Client: The target is the HTH luxR-type domain-containing protein from Caedibacter sp. 37-49.

Target sequence: MAINYNFHLTKREFECLSWLSEGMTAKEIAIKMNISHRTVEQYVKSIKEKTNFYRRSQLVTFFKKEEESINSLHNINDVRL

Starting minibinder: SDRVKALIGELLSQDFPVSEQQDVEDAVSSFHDIMERESSPLVIARKARGVIDERRGQFSEDVLARLRNFADKVAALAQ

This is the structural model for those sequences.
């Protein structure tokens, strides 16, 4: 089960976070998401403000936990009981 | 200005329908271009309203209202 936080990342913010976690620069993310570099910077700022995680290592760890949580919810339909 | 940038950030932090997301981001790109050439919140708001009105057919009424609200907030910075 996922741990609930007092924030909600939008789909685009989560997408942006995924590319950050792969080590991409803001310029590279802008190309991947077909948005301006300045818009990437605003998404990154929003992610940091919402999560209160400001270092890349914290954001990567957070993303990996969220990714695992999403995968676990996807597997809930597997009958275990 | 930093205050207008903060308002763009607030706009982008909202959830938009998947089908409208790219069009919102394209409009935001135009707002960034305006801000590079203009420093007056009133001028930025006027030009942003122009972009929003020109592109109105790209948006649902809900999204259009949110974009117009952004422009109104930018204009209010001049108060």
């Amino acid at each position: 089960m996922a741990i609930n936080y007092n924030f909600h990342l939008t789909k685009r913010e989560f997408e942006c976070l995924s590319w950050l976690s792969e080590g991409m620069t803001a310029k590279e993310i802008a190309i991947k998401m077909n948005i301006s570099h300045r818009t990437v910077e605003q998404y990154v700022k929003s992610i940091k403000e919402k999560t209160n995680f400001y270092r890349r290592s914290q954001l990567v760890t957070f993303f990996k936990k969220e990714e695992e949580s999403i995968n676990s919810l996807h597997n809930i339909n597997d009958v275990r009981l | 200005s930093d205050r207008v940038k903060a308002l763009i950030g607030e706009l982008l932090s909202q959830d938009f329908p998947v089908s409208e997301q790219q069009d919102v981001e394209d409009a935001v790109s135009s707002f960034h271009d305006i801000m590079e050439r203009e420093s007056s919140p009133l001028v930025i708001a006027r030009k942003a309203r122009g972009v929003i009105d020109e592109r109105r057919g790209q948006f649902s009424e809900d999204v259009l209202a949110r974009l117009r609200n952004f422009a109104d907030k930018v204009a209010a910075l001049a108060q």

Consultant: All structures and binding outcomes here are computed predictions, not laboratory measurements.

Client: Binder E25, in helix 2, forms a salt bridge with target R12, rests against I35 and Y43, and hydrogen-bonds to Y43. Could you check whether E25Y gives the target a stronger predicted partner than our baseline, the starting design?

Consultant: No, a far weaker one, with no reliably modelled complex. Tyrosine removes the negative charge facing target R12 and adds a bulky ring, and either could be responsible. E25 stays.

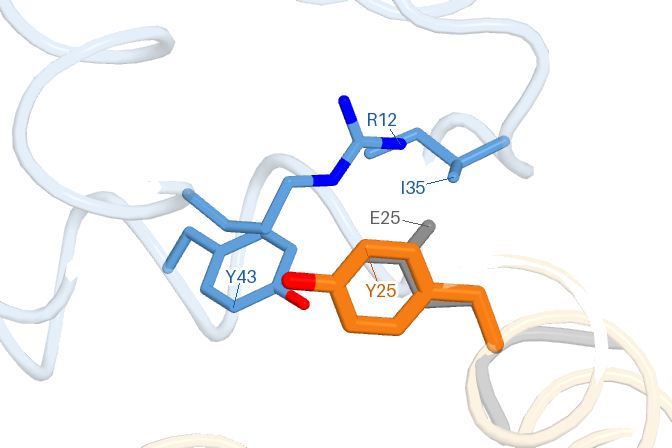
E25Y overlaid on the baseline pose, with the old side chain gray, the new one orange, and target R12, I35 and Y43 blue. The close-ups each come from a single predicted structure, whose polar contacts are dashed; the discussion ignores those that don't recur across predictions.

Client: Binder G9, in helix 1, only grazes target Q42. Which word fits the G9H mutant's predicted binding, stronger or weaker?

Consultant: Weaker, by a wide margin, and the binder has no dependable placement. Glycine lacks a side chain, so it may let the helix approach the target more closely than histidine allows.

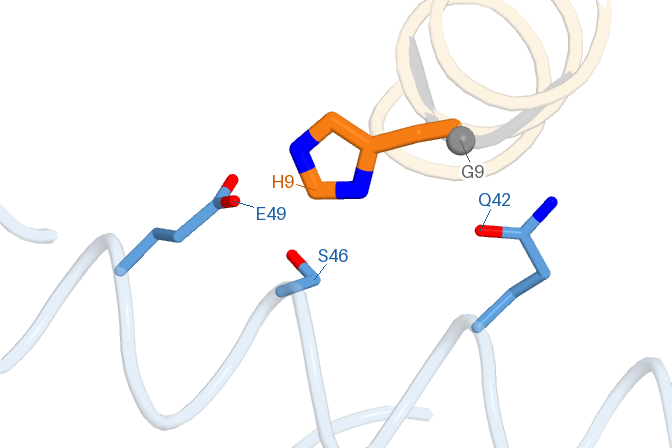
G9H with target Q42, S46 and E49.

Client: Binder D15, in the loop between helices 1 and 2, lies against target T10. What happens to predicted affinity with D15E?

Consultant: It rises, and this mutant becomes the baseline. E15 keeps the contact with target T10 and adds a hydrogen bond to the backbone of target K11, while binder E25 now also nestles against target R12. Glutamate carries the same charge one carbon farther out, which probably brings that backbone within reach.

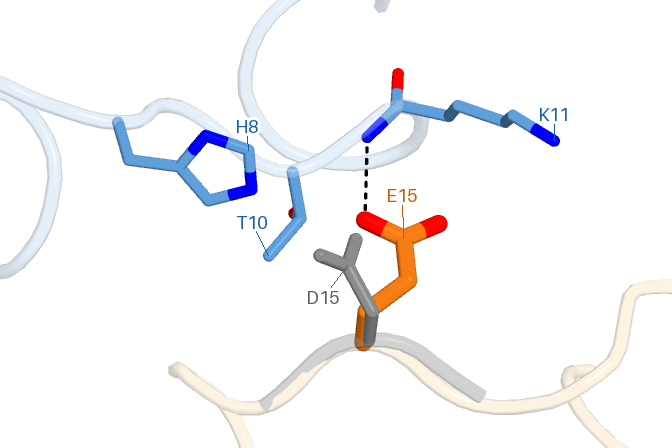
D15E with target H8, T10 and K11.

Client: Binder K5, in helix 1, has a backbone hydrogen bond with target Q42, and binder E36, in helix 2, a salt bridge with target R38. Relative to the baseline, is K5R/E36Y predicted to bind more tightly or more loosely?

Consultant: Much more loosely, with no trustworthy complex, so neither change is kept. Losing the charge pair with target R38 is a plausible cause, but the larger arginine could also interfere, and the two effects cannot be separated.

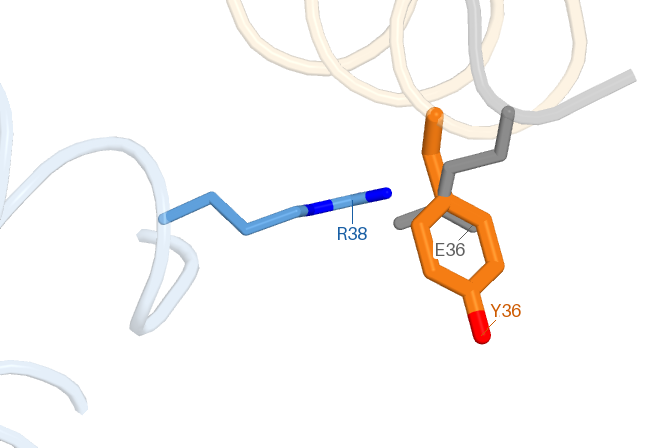
E36Y overlaid on the baseline pose, with target R38.

Client: Binder I8, in helix 1, touches target Q42. Binder H32, in helix 2, leans on target R38 and T39 and hydrogen-bonds to Q42. Would I8Y/H32S be expected to give the target a stronger partner?

Consultant: No, a much weaker one, and its position on the target is uncertain. Tyrosine may crowd target Q42, or serine may be too short to replace histidine's contacts. Neither change can be blamed individually, and both are dropped.

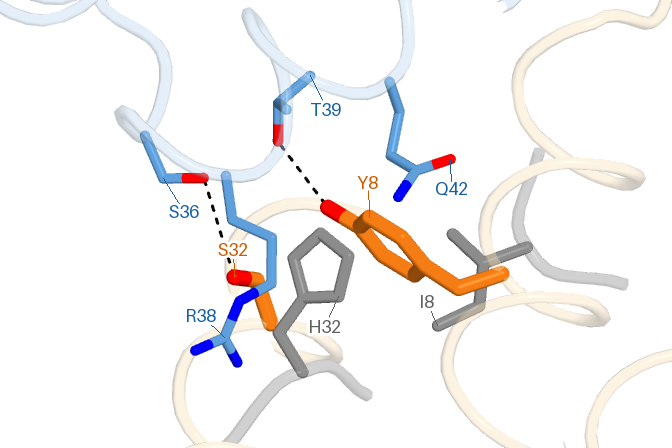
I8Y/H32S with target S36, R38, T39 and Q42.

Client: H32F replaces that same histidine beside target R38, T39 and Q42. Is predicted binding stronger or weaker?

Consultant: Far weaker, so the baseline stands. No convincing bound arrangement emerges. Phenylalanine keeps a ring but cannot make histidine's side-chain hydrogen bond to target Q42, which may matter in this particular sequence.

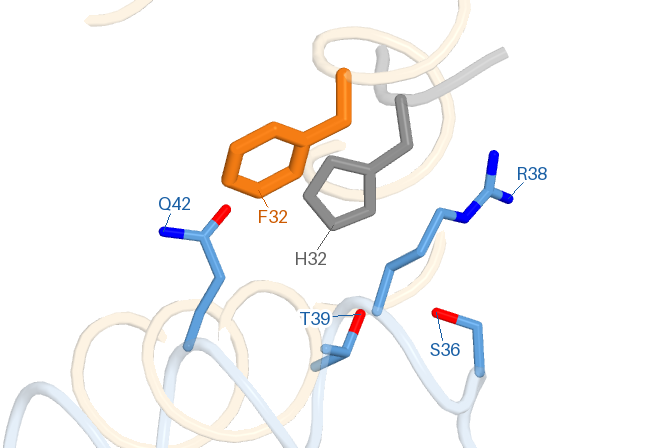
H32F overlaid on the baseline pose, with target S36, R38, T39 and Q42.

Client: K5T/H32F pairs that change with one at binder K5, which has the backbone hydrogen bond to target Q42. How does predicted affinity respond?

Consultant: It rises, and both changes join D15E in the baseline. T5 only brushes target Q42, and F32 rests against target R38. Binder I8 loses its packing with target Q42, as does binder E25 with target R12 and Y43, so the contacts don't explain the gain. Since H32F alone fares badly, K5T makes the difference when F32 is present, perhaps because a shorter side chain lets the helices settle differently. What K5T does alone is unknown.

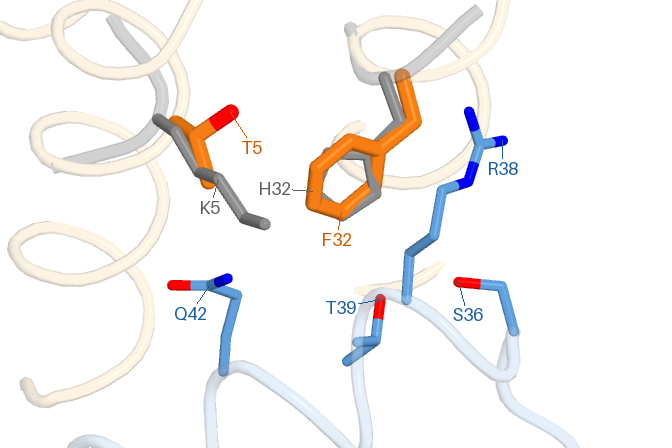
K5T/H32F with target S36, R38, T39 and Q42.

Client: Binder Q14, in the loop, skims target T10. Binder E25 still pairs with target R12, touches I35 and hydrogen-bonds to Y43. Is Q14E/E25Q modelled as a tighter or a looser binder than the baseline?

Consultant: Far looser, without a credible docked structure. Glutamine is about glutamate's size but neutral, so I suspect the lost salt bridge to target R12, although the new charge at binder position 14 could contribute. Neither change carries forward.

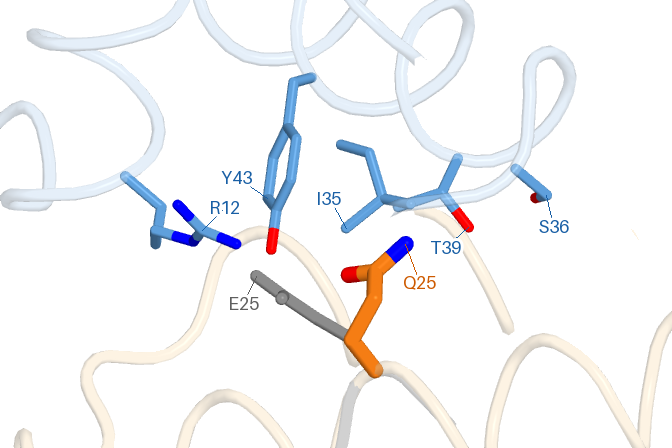
E25Q overlaid on the baseline pose, with target R12, I35, S36, T39 and Y43.

Client: Binder T5 has only marginal contact with target Q42. Could you check whether T5F makes a stronger predicted partner?

Consultant: No, a far weaker one, so T5 stays. The complex is too uncertain to read contacts from, but a rigid, nonpolar ring may fit poorly against the polar surface around target Q42.

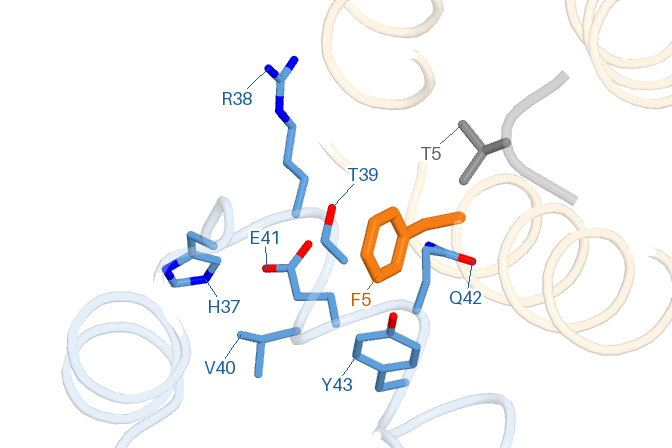
T5F overlaid on the baseline pose, with target residues H37 through Y43.

Client: E25S shortens the binder glutamate that meets target R12, I35 and Y43. Pick the word for its predicted binding: stronger or weaker?

Consultant: Weaker, so E25 remains. S25 hydrogen-bonds to target R12, but the salt bridge and its contacts with target I35 and Y43 disappear. Binder Q21 also loses its hydrogen bond to target Y43, though binder Q22 gains packing against target N34. Together with the tyrosine and glutamine mutants, this suggests the site favors both glutamate's charge and its reach.

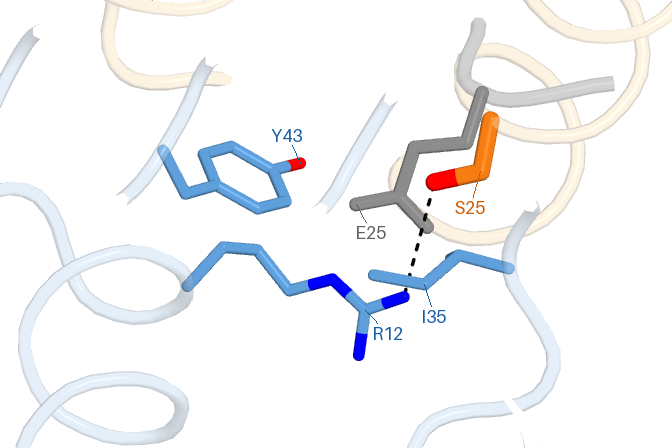
E25S with target R12, I35 and Y43.

Client: G9R puts a long, positive side chain where the binder's glycine scarcely meets target Q42. Describe the effect on predicted affinity.

Consultant: It falls steeply, and no reliable binding mode appears. As with histidine, the likely problem is lack of room between helix 1 and the target. G9 is kept, though these two large replacements say little about small ones.

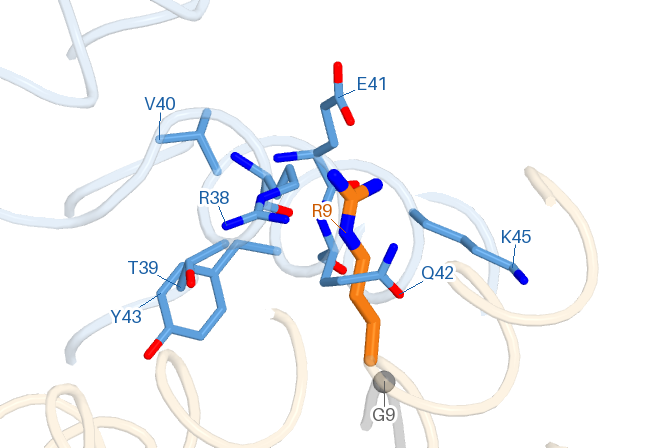
G9R overlaid on the baseline pose, with target residues R38 through Y43 and K45.

Client: Binder F32 lies against target R38. Compared with the baseline, is F32L expected to be tighter or looser?

Consultant: Looser, so F32 stays. L32 still touches target R38 and adds a backbone hydrogen bond with it. Packing also returns between binder I8 and target Q42, and between binder E25 and target Y43. Those gains don't account for the decline. Possibly a flat aromatic ring suits arginine's flat, charged end better than branched leucine does.

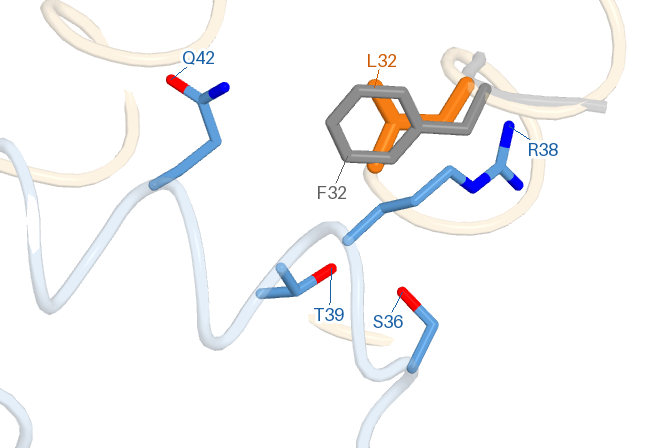
F32L with target S36, R38, T39 and Q42.

Client: T5D places an acid where the binder's threonine lightly touches target Q42. Does that give the target a stronger predicted partner?

Consultant: No, a roughly equivalent one, and the baseline keeps T5. D5 forms a salt bridge with target R38 and a backbone hydrogen bond with target Q42. The cost of pulling water away from the charged groups may offset these new bonds.

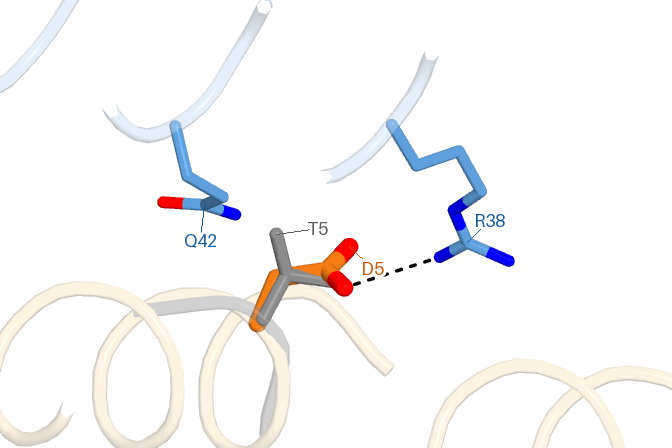
T5D with target R38 and Q42.

Client: Binder E15 sits against target T10 and hydrogen-bonds to the backbone of target K11. Is predicted binding stronger or weaker with E15N?

Consultant: Weaker, so E15 is retained. N15 keeps the contact with target T10 but loses the backbone bond. Aspartate and asparagine are both shorter than glutamate and both lack that bond, which points to reach, although charge may help too.

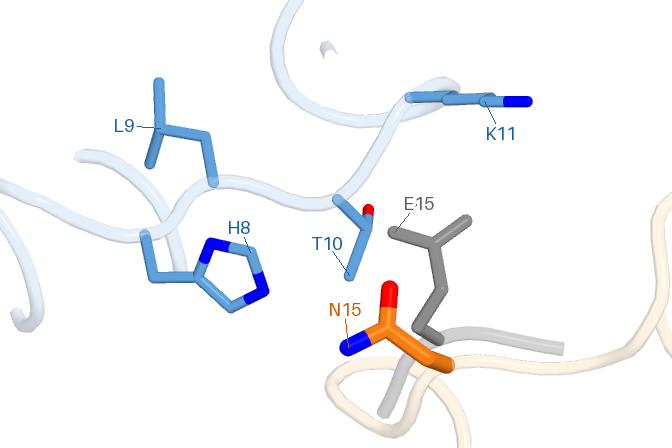
E15N with target H8, L9, T10 and K11.

Client: Binder Q14 makes only glancing contact with target T10. What does Q14N do to predicted affinity?

Consultant: It holds about steady, and Q14 stays. N14 is just as peripheral to target T10, which probably explains why a shorter amide is tolerated. Binder L12 loses its packing with target T39 and Q42, without an evident penalty.

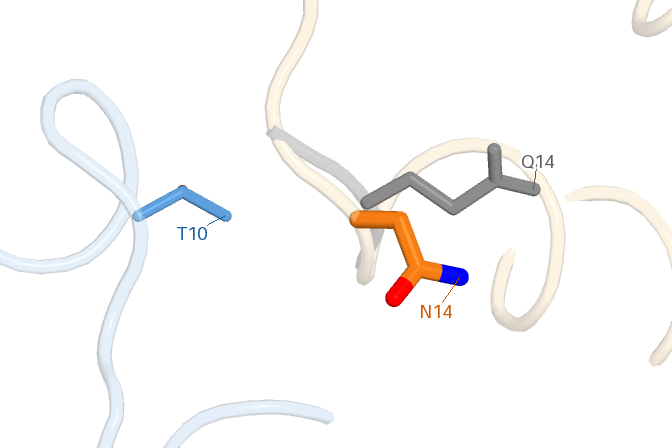
Q14N with target T10.

Client: F32W enlarges the binder ring that rests on target R38. Is this mutant predicted to be tighter or looser than the baseline?

Consultant: Neither; predicted affinity is about the same, so F32 is kept. W32 lies against target R38 and Q42 and hydrogen-bonds to target S36 and T39, while binder E15 gains a salt bridge with target K11. The extra contacts bring no clear benefit, perhaps because either ring already supplies the useful aromatic face.

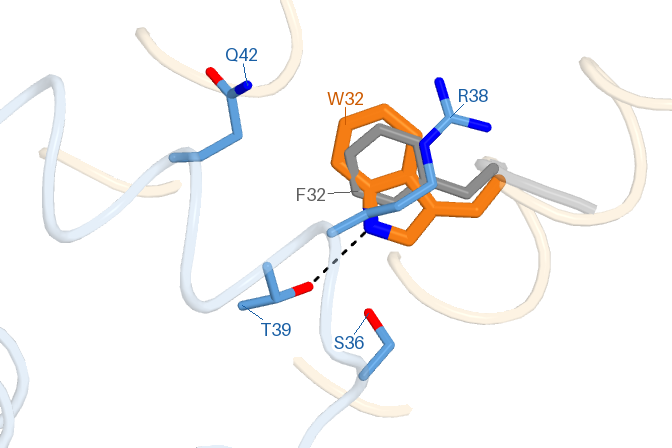
F32W with target S36, R38, T39 and Q42.

Client: Which design comes out best overall?

Consultant: The one carrying K5T/D15E/H32F. Its predicted binding is far better than the starting design's, and its interface is modelled with confidence.

Final sequence: SDRVTALIGELLSQEFPVSEQQDVEDAVSSFFDIMERESSPLVIARKARGVIDERRGQFSEDVLARLRNFADKVAALAQ

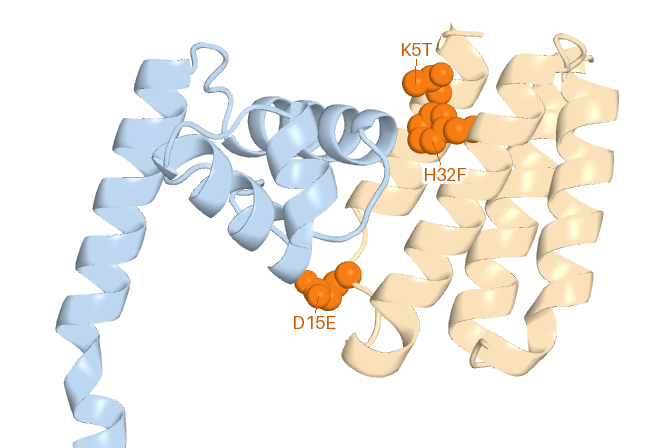
The whole final complex, with the target pale blue, the binder pale orange, and the side chains changed by K5T/D15E/H32F as orange spheres.

Client: So what does this target want from a binder?

Consultant: The predictions favor glutamate at binder position 25, to meet target R12, I35 and Y43, and at position 15, to reach the backbone of target K11. At binder position 32 they favor phenylalanine or tryptophan over leucine against target R38. That comparison has threonine at binder position 5, where a short polar residue seems important: alongside F32, threonine and aspartate do about equally well, while lysine and phenylalanine do far worse.

The rest of the modelled interface has binder L12 against target T39, Q42 and Y43, binder Q21 against target R12 and Y43, and binder E36 paired with target R38. Backbone hydrogen bonds link binder S13 to target K50 and binder Q22 to target N34. None of these binder residues is changed alone, so their individual importance is uncertain.

On the binder, the predictions argue against large side chains at position 9, shortening position 15 and removing the acid at position 25. They also favor judging changes in combination, since the same change can fare very differently beside another, and added contacts need not raise predicted affinity.